The target is a transglycosylase SLT domain-containing protein from Campylobacterales, or possibly one domain of it.

Target sequence: MLSGALLSADQVQNEFRMPDIVLDAIKHCECLNENGACNPHVIRINSIDDAQRAGAAGFAVNGHLIRCGSTQECAMQAQALIDGGINNLDLGPYQINYKYHPNPFVHEYFDESSAREKANGILTRLVKSFGYSWETLGRYHHAPTDPARNARYYRKMYAYIYGNGFKAEGTE

Starting minibinder: METEEERLVRKFAGGESPGIENLPDNPADPTPEQLAAEKAELAELEKLPTPEKLDELLVKVFGFPPQQ

This is the structural model for those sequences.
């Protein structure tokens, strides 16, 4: 046992917090890019069958996506989908999955600061459960049961973080 | 002259334009075309630095090394 009961790595591991650039990288990887800007008002329906059901029920589905015009409109449409039994949804600028991360306040998925705090919570729980590593950060998108998809995601996070914060630090 | 690492960072971090490339859809049952696109993208991303250099960035960002 390295430290026993000291303030060292064990306490740091239990007090782990997501730096802002990490959350920025998640948003970079997840938010729908329209004309160089994040469109935070998006619902993604993950099942093709559910997307077809939503279309038949009158939702304006284009492929897997519903583009809603505001946090309020997105919350209303997402709630209607959920009430109709369609709950495998990725919501908002951080594409938080409702089925696996349920929250009764659906508007929070589409509000930048609320959604960012939820993404922080998801990553913090992943680190506590699986350890502090790139692989764990990639679990936000895909577990390493598919190592290629997991690695694709965390390498995109790497590129973003390096390119937007650390590129010129003499790393050569 | 731009290095391969600089090119890859620019491509995936949006360094040449403010636009960020849209991520491919990640459906439960991806098509063969989606899988091929993901494999090609990963092959490009694997040209970035070694795992040791990846972890060096974690140290800079979080302030301590990964414990794996």
């Amino acid at each position: 046992m390295l430290s026993g009961a000291l303030l060292s790595a064990d306490q740091v591991q239990n007090e782990f917090r997501m730096p802002d650039i990490v959350l920025d990288a998640i948003k970079h990887c997840e938010c729908l890019n329209e004309n160089g800007a994040c469109n935070p008002h998006v619902i993604r329906i993950n099942s093709i069958d559910d997307a077809q059901r939503a279309g038949a029920a009158g939702f304006a589905v284009n492929g897997h996506l519903i583009r809603c015009g505001s946090t309020q409109e997105c919350a209303m449409q997402a709630q209607a989908l959920i009430d109709g039994g369609i709950n495998n949804l990725d919501l908002g600028p951080y594409q938080i999955n409702y089925k696996y991360h349920p929250n009764p306040f659906v508007h929070e998925y589409f509000d930048e600061s609320s959604a960012r705090e939820k993404a922080n919570g998801i990553l913090t729980r992943l680190v506590k459960s699986f350890g502090y590593s790139w692989e764990t950060l990639g679990r936000y998108h895909h577990a390493p049961t598919d190592p290629a998809r997991n690695a694709r995601y965390y390498r995109k996070m790497y590129a973003y973080i390096y390119g937007n914060g650390f590129k010129a630090e003499g790393t050569e | 002259m731009e290095t391969e690492e600089e090119r890859l960072v620019r491509k995936f971090a949006g360094g040449e334009s403010p636009g960020i490339e849209n991520l491919p859809d990640n459906p439960a049952d991806p098509t063969p075309e989606q899988l091929a696109a993901e494999k090609a993208e990963l092959a490009e991303l694997e040209k970035l630095p070694t795992p040791e250099k990846l972890d060096e960035l974690l140290v800079k960002v979080f302030g301590f090394p990964p414990q794996q």

Every structure and change in binding described here is a computational prediction, not a measurement.

## Phe12→Gln

Can a polar amide replace a ring in the binder's first helix? Phe12 rests against the target's Lys156 and has a backbone hydrogen bond with its His28.

The variant is predicted to bind worse, so the starting design remains the incumbent. No reliable pose emerges to explain why, though glutamine may cover the hydrocarbon stem of Lys156 less well than a flat ring does.

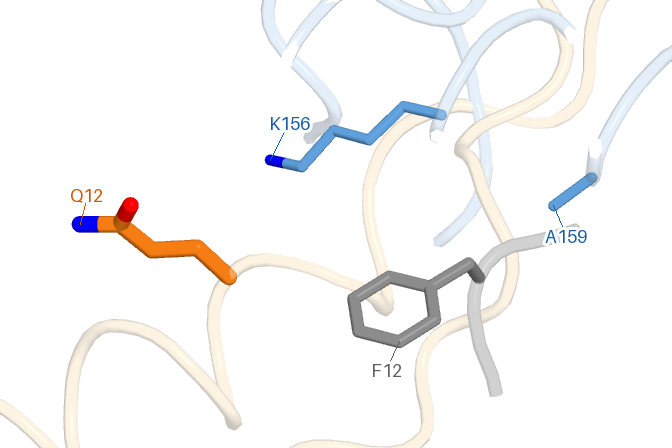
Phe12→Gln laid onto the earlier pose, with the old side chain gray, the new one orange and the target's Lys156 and Ala159 blue. Only one of the repeated predictions is pictured each time, with dashes for its possible hydrogen bonds; the text counts only contacts that most of the models share.

## Glu38→Leu

What happens when an acid in the second helix turns hydrophobic? The binder's Glu38 forms salt bridges with the target's Arg149 and Arg152, and lies against the latter.

Predicted binding is far worse, and the swap is dropped. The variant cannot be placed with confidence, but leucine would plausibly leave these arginines without a polar partner at this spot.

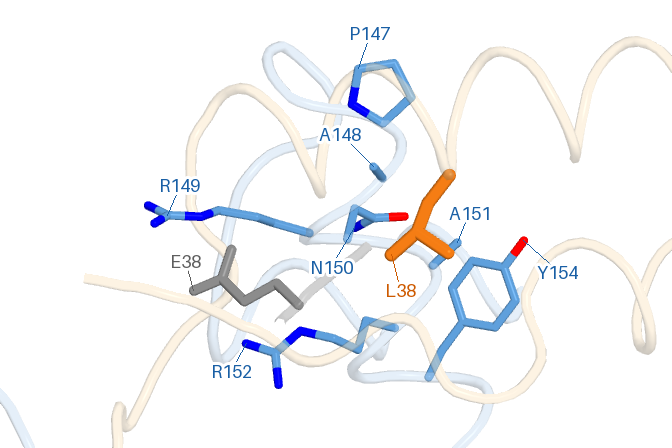
Glu38→Leu laid onto the earlier pose, near the target's Ala148, Arg149 and Arg152.

## Asp55→Ala

Does the third helix need Asp55, a binder residue that only grazes the target's Trp134?

With alanine there, the design is predicted to bind far worse, so aspartate stays. The variant has no dependable pose, and such a faint contact does not explain so large a loss.

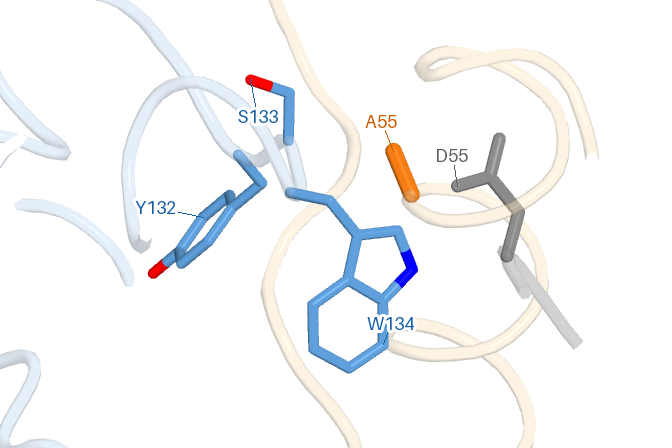
Asp55→Ala beside the target's Tyr132, Ser133 and Trp134.

## Glu38→Met

Would a flexible, unbranched side chain serve where the binder's Glu38 pairs with the target's Arg149 and Arg152?

Methionine is also predicted to bind far worse than the incumbent, and its placement is again uncertain. It has roughly glutamate's reach, which suggests that the missing ingredient is a polar tip.

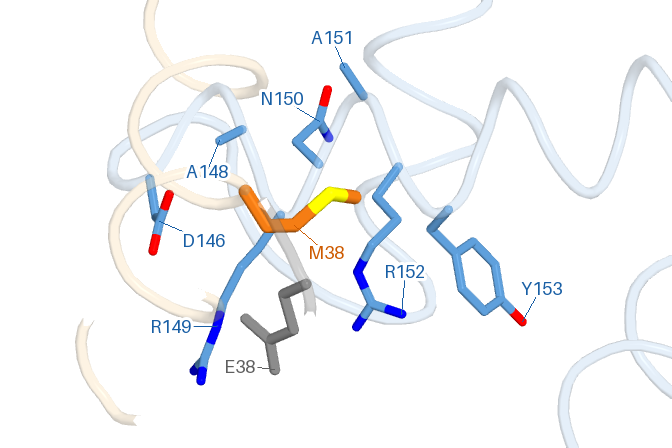
Glu38→Met laid onto the earlier pose, near the target's Arg149, Arg152 and Tyr153.

## Leu58→Phe

How does an aromatic ring fare in the third helix? The binder's Leu58 sits against the target's Tyr132, Ser133 and Trp134, with a backbone hydrogen bond to Tyr132.

This variant is predicted to bind better and becomes the incumbent. Phe58 covers the same residues without the hydrogen bond, and the binder's Phe62 now reaches the target's Leu137. In the binder's tail, Phe64 loses its contact with target Phe16 and its hydrogen bond to target Tyr132, which Pro66 also leaves. A broader side chain probably suits this aromatic patch well enough to outweigh those losses.

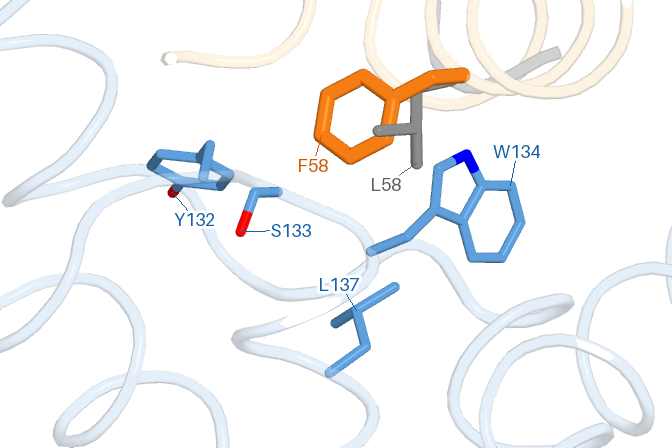
Leu58→Phe with the target's Tyr132, Ser133, Trp134 and Leu137.

## Leu48→Thr

Could the second helix end in something smaller and more polar? The binder's Leu48 leans on the target's Tyr158.

The prediction is for worse binding, and leucine is retained. Thr48 only brushes the target's Arg155, and the pose shifts. The binder's Lys11 and Phe12 meet target Tyr100 and Leu126, while contacts with target Tyr162, His28 and Leu32 are lost. Threonine may be too short and polar to hold this corner in place.

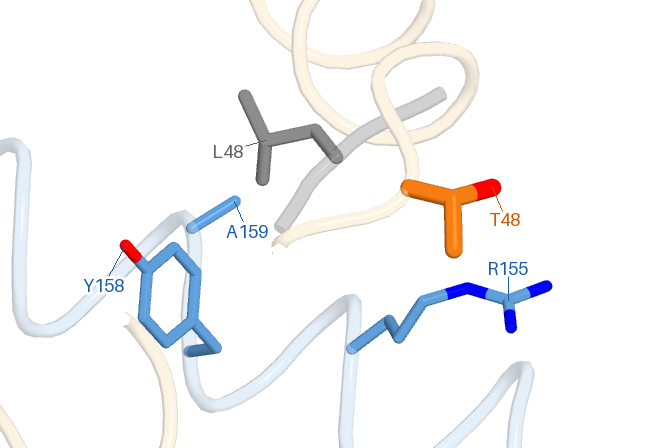
Leu48→Thr near the target's Arg155, Tyr158 and Ala159.

## Glu38→Gln

What if binder position 38 keeps its shape and polarity but loses its charge? In the incumbent, Glu38 has a salt bridge to the target's Arg149 and lies along its Arg152.

Predicted binding is about the same, and glutamate stays. Gln38 keeps the contact with Arg152 but has no salt bridge. Alongside leucine and methionine, this suggests that polarity matters more here than charge, although those swaps were made in the starting design.

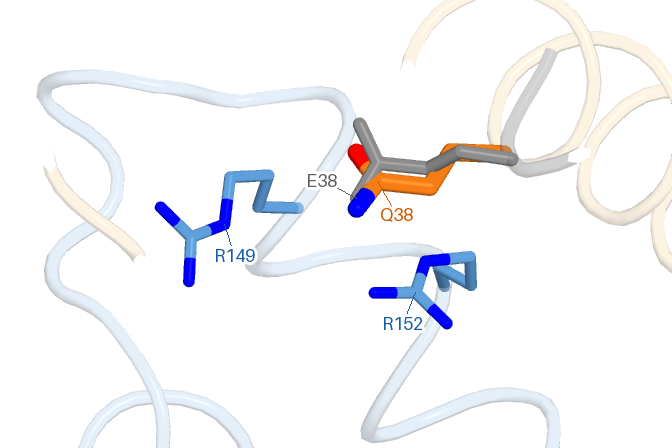
Glu38→Gln with the target's Arg149 and Arg152.

## Val61→Ile

Is there room for another carbon at the binder's Val61, which touches the target's Pro19, Ile21 and Phe166?

The variant is predicted to bind about as well as the incumbent and is not kept. On the target, Ile61 still meets Pro19 but trades Ile21 and Phe166 for Trp134 and Ile161. One set of hydrophobic contacts seems to be worth about as much as the other.

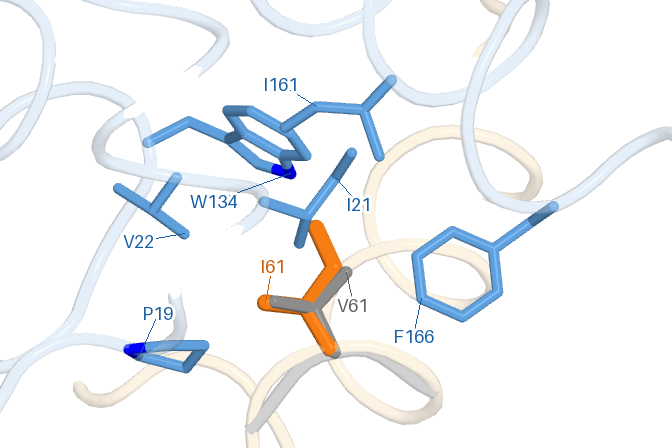
Val61→Ile among the target's Pro19, Ile21, Trp134, Ile161 and Phe166.

## Asn22→Phe

What does a large ring do in the binder's long loop, between its first two helices? Asn22 makes only glancing contact with the target's Leu32 and Asn33.

The swap leaves predicted binding essentially unchanged, and the incumbent stands. Phe22 merely skims the target's Cys29, so the ring apparently finds little to bury itself against. Elsewhere, binder Pro30 and Glu41 gain contacts with target Arg149 and Arg152, while binder Glu21 leaves Leu32.

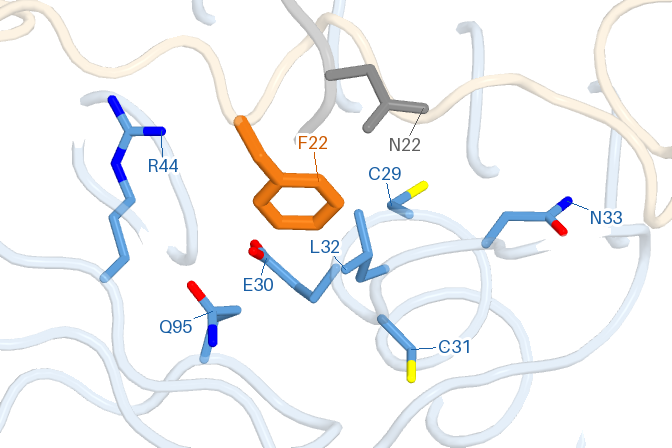
Asn22→Phe near the target's Cys29, Leu32, Asn33 and Arg44.

## Glu21→Ser

How much rides on the binder's Glu21, a loop residue that rests on the target's Leu32?

Serine is predicted to bind about equally well and is not carried forward. It gives up Leu32 for a faint touch on the target's Cys29, which implies that the original contact contributes little.

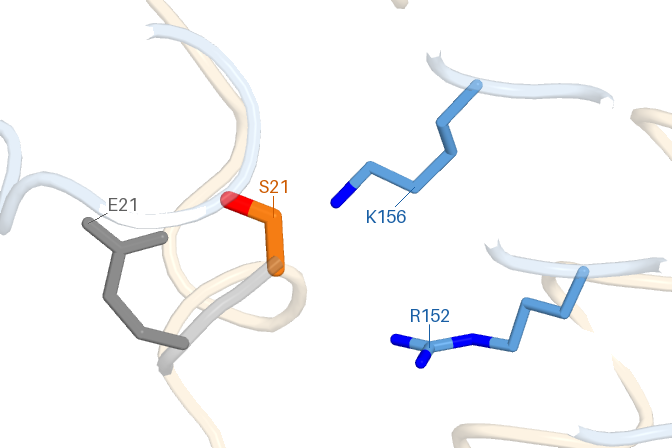
Glu21→Ser with the old binder laid onto the new pose, showing the target's Arg152 and Lys156.

## Ala28→Phe

Does bulk matter farther along the loop, where the binder's Ala28 just reaches the target's Ser47?

Modelled binding hardly moves, so alanine remains. Phe28 does settle against the target's Asn46, while binder Glu21 loses target Leu32. A polar asparagine probably offers the ring little hydrophobic surface in return.

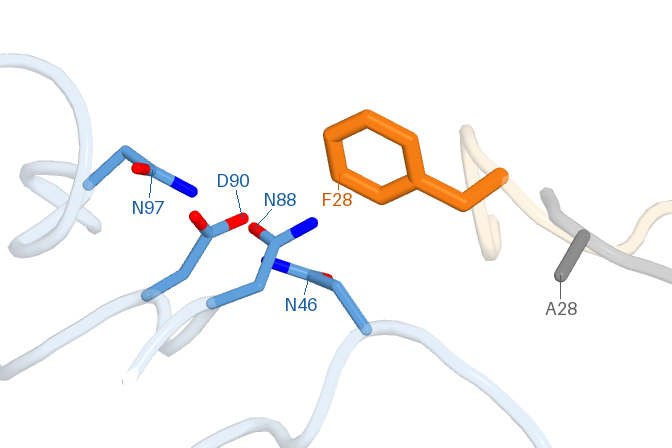
Ala28→Phe with the old binder laid onto the new pose, near the target's Asn46, Asn88, Asp90 and Asn97.

## Leu23→Ile

What comes of moving a branch point in the binder's Leu23, which lightly touches the target's Arg152?

No real change in binding is predicted, and the incumbent holds. Ile23 grazes Arg152 just as leucine does, presumably too lightly for the difference in shape to count.

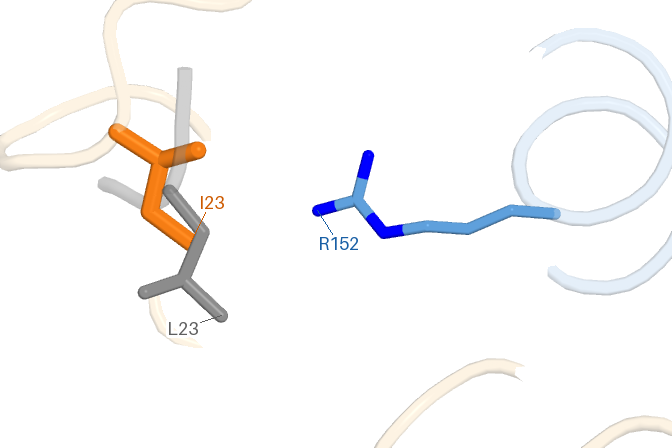
Leu23→Ile beside the target's Arg152.

## Pro49→Ala

Does the turn between the binder's second and third helices need its proline? Pro49 lies against the target's Tyr158.

The alanine variant is predicted to bind far better and takes over as the incumbent, with Phe58 still in place. Ala49 keeps Tyr158 and adds both packing and a backbone hydrogen bond with the target's Arg155. Elsewhere, binder Glu5 gains a hydrogen bond to target Tyr162, and binder Glu41 and Leu48 pick up target Arg152 and Ala159, respectively.

Proline's ring restricts the backbone. Removing it may let the turn settle closer to the target helix, bringing the neighboring parts of the binder along.

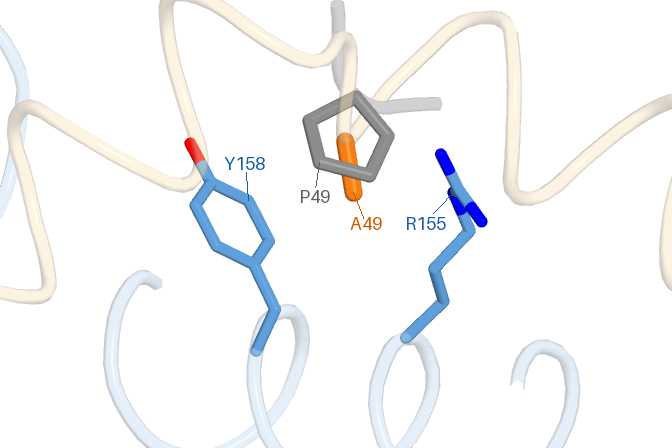
Pro49→Ala with the target's Arg155 and Tyr158.

## Pro30→Ala

How does the same swap play out in the long loop, where the binder's Pro30 has only a faint contact with the target's Arg149?

Binding is predicted to be better, and Ala30 joins Ala49 and Phe58 in the incumbent. The alanine itself has no lasting contact with the target. However, binder Pro24 and Asp25 gain backbone hydrogen bonds to Arg149, and Asp25 forms a salt bridge with target Arg44, as it does in the starting design. The benefit looks indirect, perhaps coming from a loop that is freer to line up its polar groups.

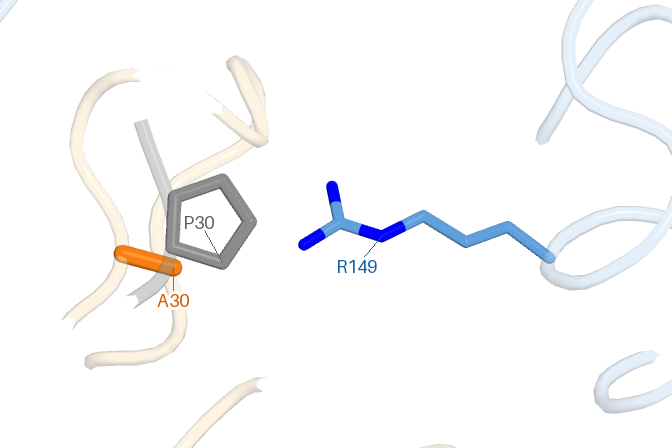
Pro30→Ala near the target's Arg149.

## Phe58→Val

Can a compact hydrophobic residue do the job of the binder's Phe58, which spans the target's Tyr132, Ser133 and Trp134?

Valine is predicted to bind worse, so the ring stays. Val58 reaches only Trp134. Binder Gln67 loses a backbone hydrogen bond with Tyr132 and binder Asp25 its salt bridge with target Arg44, although binder Pro27 gains target Arg149. With phenylalanine ahead of both leucine and valine, this patch appears to reward broad coverage.

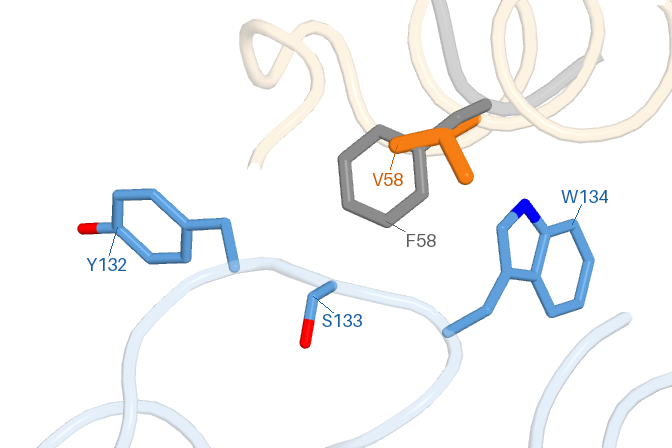
Phe58→Val with the target's Tyr132, Ser133 and Trp134.

## Ala49→Lys

What about a long, charged side chain in the turn? The binder's Ala49 contacts the target's Arg155 and Tyr158, with a backbone hydrogen bond to the arginine.

Worse binding is predicted, and alanine keeps its place. Lys49 still touches Arg155, but loses the hydrogen bond and Tyr158 while bringing its positive charge close to the arginine's. Repulsion is a likely contributor. Binder Glu5, Lys53 and Leu54 also lose their links to target Tyr162, Tyr158 and Tyr154, and new contacts with target Ile48 and Arg149 apparently do not compensate.

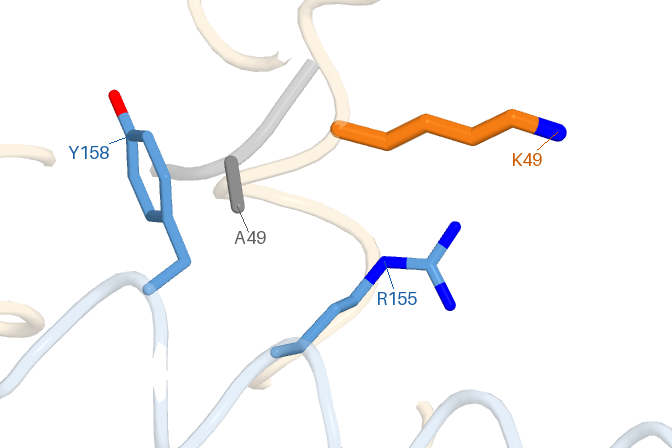
Ala49→Lys beside the target's Arg155 and Tyr158.

## Ser17→Leu

Would a hydrophobic residue make a difference early in the long loop? The binder's Ser17 brushes the target's His28 and Asn33.

The variant is level with the incumbent in predicted binding and is set aside. Leu17 has a backbone hydrogen bond with Asn33, but no substantial packing that would make use of its larger side chain. Binder Pro27 gains target Arg149 as binder Glu41 loses its packing against target Arg152, and these changes may offset each other.

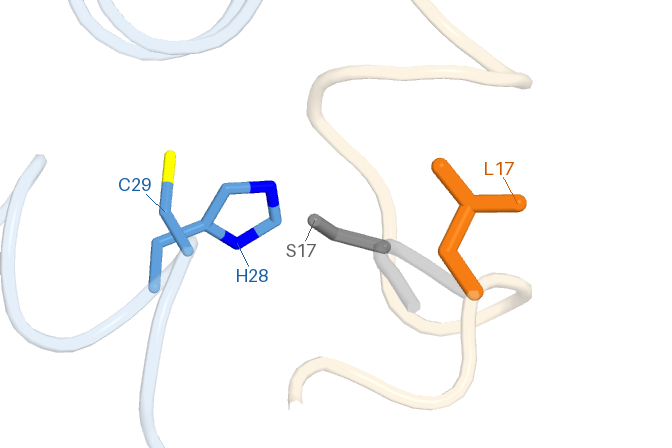
Ser17→Leu near the target's His28 and Cys29.

## Leu48→His

Can a polar ring stand in for the binder's Leu48, which now lies against both Tyr158 and Ala159 of the target?

With histidine, the design is predicted to bind worse, leaving the incumbent unchanged. His48 scarcely meets Tyr158, and binder Asp25 loses its salt bridge to target Arg44. The drop comes even though binder Phe12 gains target Lys156 and binder Ile20 forms backbone hydrogen bonds with target Cys29 and Glu30. Like threonine, histidine points to a need for nonpolar packing at this position.

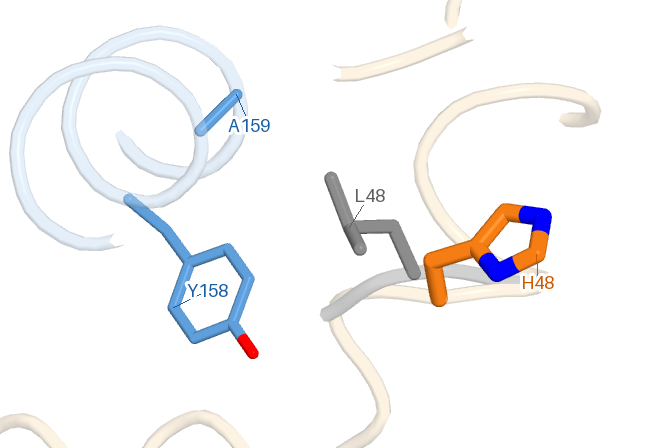
Leu48→His with the target's Tyr158 and Ala159.

## Ile20→Ser

What if the loop trades a hydrophobic side chain for a small hydroxyl? The binder's Ile20 only skirts the target's Cys29 and Arg44.

Predicted binding stays about where it was, and isoleucine is kept. Ser20 pairs backbone to backbone with the target's Glu30 and hydrogen bonds to its Gln95, while binder Glu41 gains packing against target Lys156. The new hydrogen bonds may do little more than replace those the same groups would make with water.

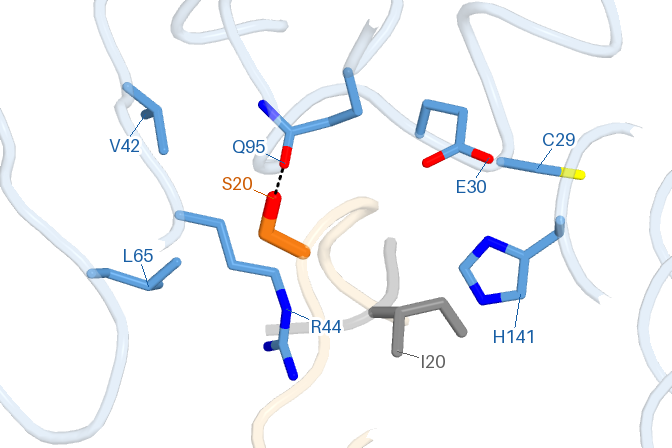
Ile20→Ser among the target's Cys29, Glu30, Arg44 and Gln95.

## What the predictions favor

The best design of the series is Pro30→Ala/Pro49→Ala/Leu58→Phe, which is predicted to bind far better than the start and has a confidently modelled interface.

Final sequence: METEEERLVRKFAGGESPGIENLPDNPADATPEQLAAEKAELAELEKLATPEKLDELFVKVFGFPPQQ

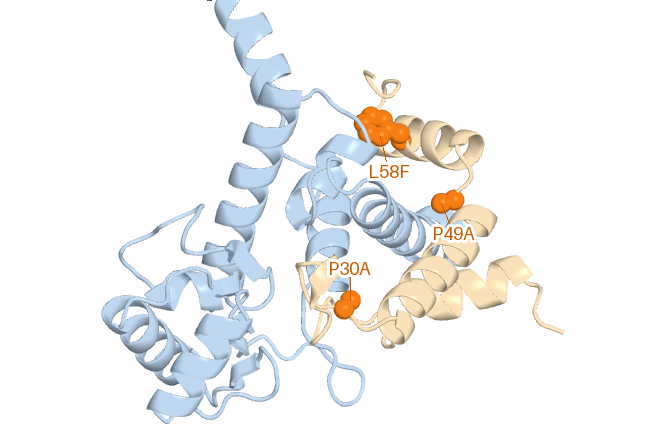
The whole final complex, with the target pale blue, the binder pale orange and the side chains that differ from the start as orange spheres.

The predictions favor a hydrophobic face on the binder's third helix. Its Leu54, Leu57, Phe58, Val61 and Phe62 cover a target surface that includes Pro19, Tyr132, Trp134, Tyr158 and Phe166. Binder position 58 does best with an aromatic ring among the residues tried, while position 61 accepts valine or isoleucine. Just before that helix, the preference is for a nonpolar leucine at 48 and a small alanine at 49, next to the target's Arg155, Tyr158 and Ala159.

The target's basic residues are met by polar partners. Binder Asp25 pairs with target Arg44, binder Glu38 with target Arg149, and binder Glu41 with target Arg152 and Lys156. Of these, only position 38 is varied, and it takes glutamate or glutamine. In the long loop, alanine is favored over proline at 30, while the other swaps change little even when they add contacts.

In the binder, the predictions argue against hydrophobic residues at 38, polar ones at 48, proline or a positive charge at 49, and smaller side chains at 58. They also favor keeping the binder's Phe12 and Asp55, although the aspartate's contacts give little hint of why it matters.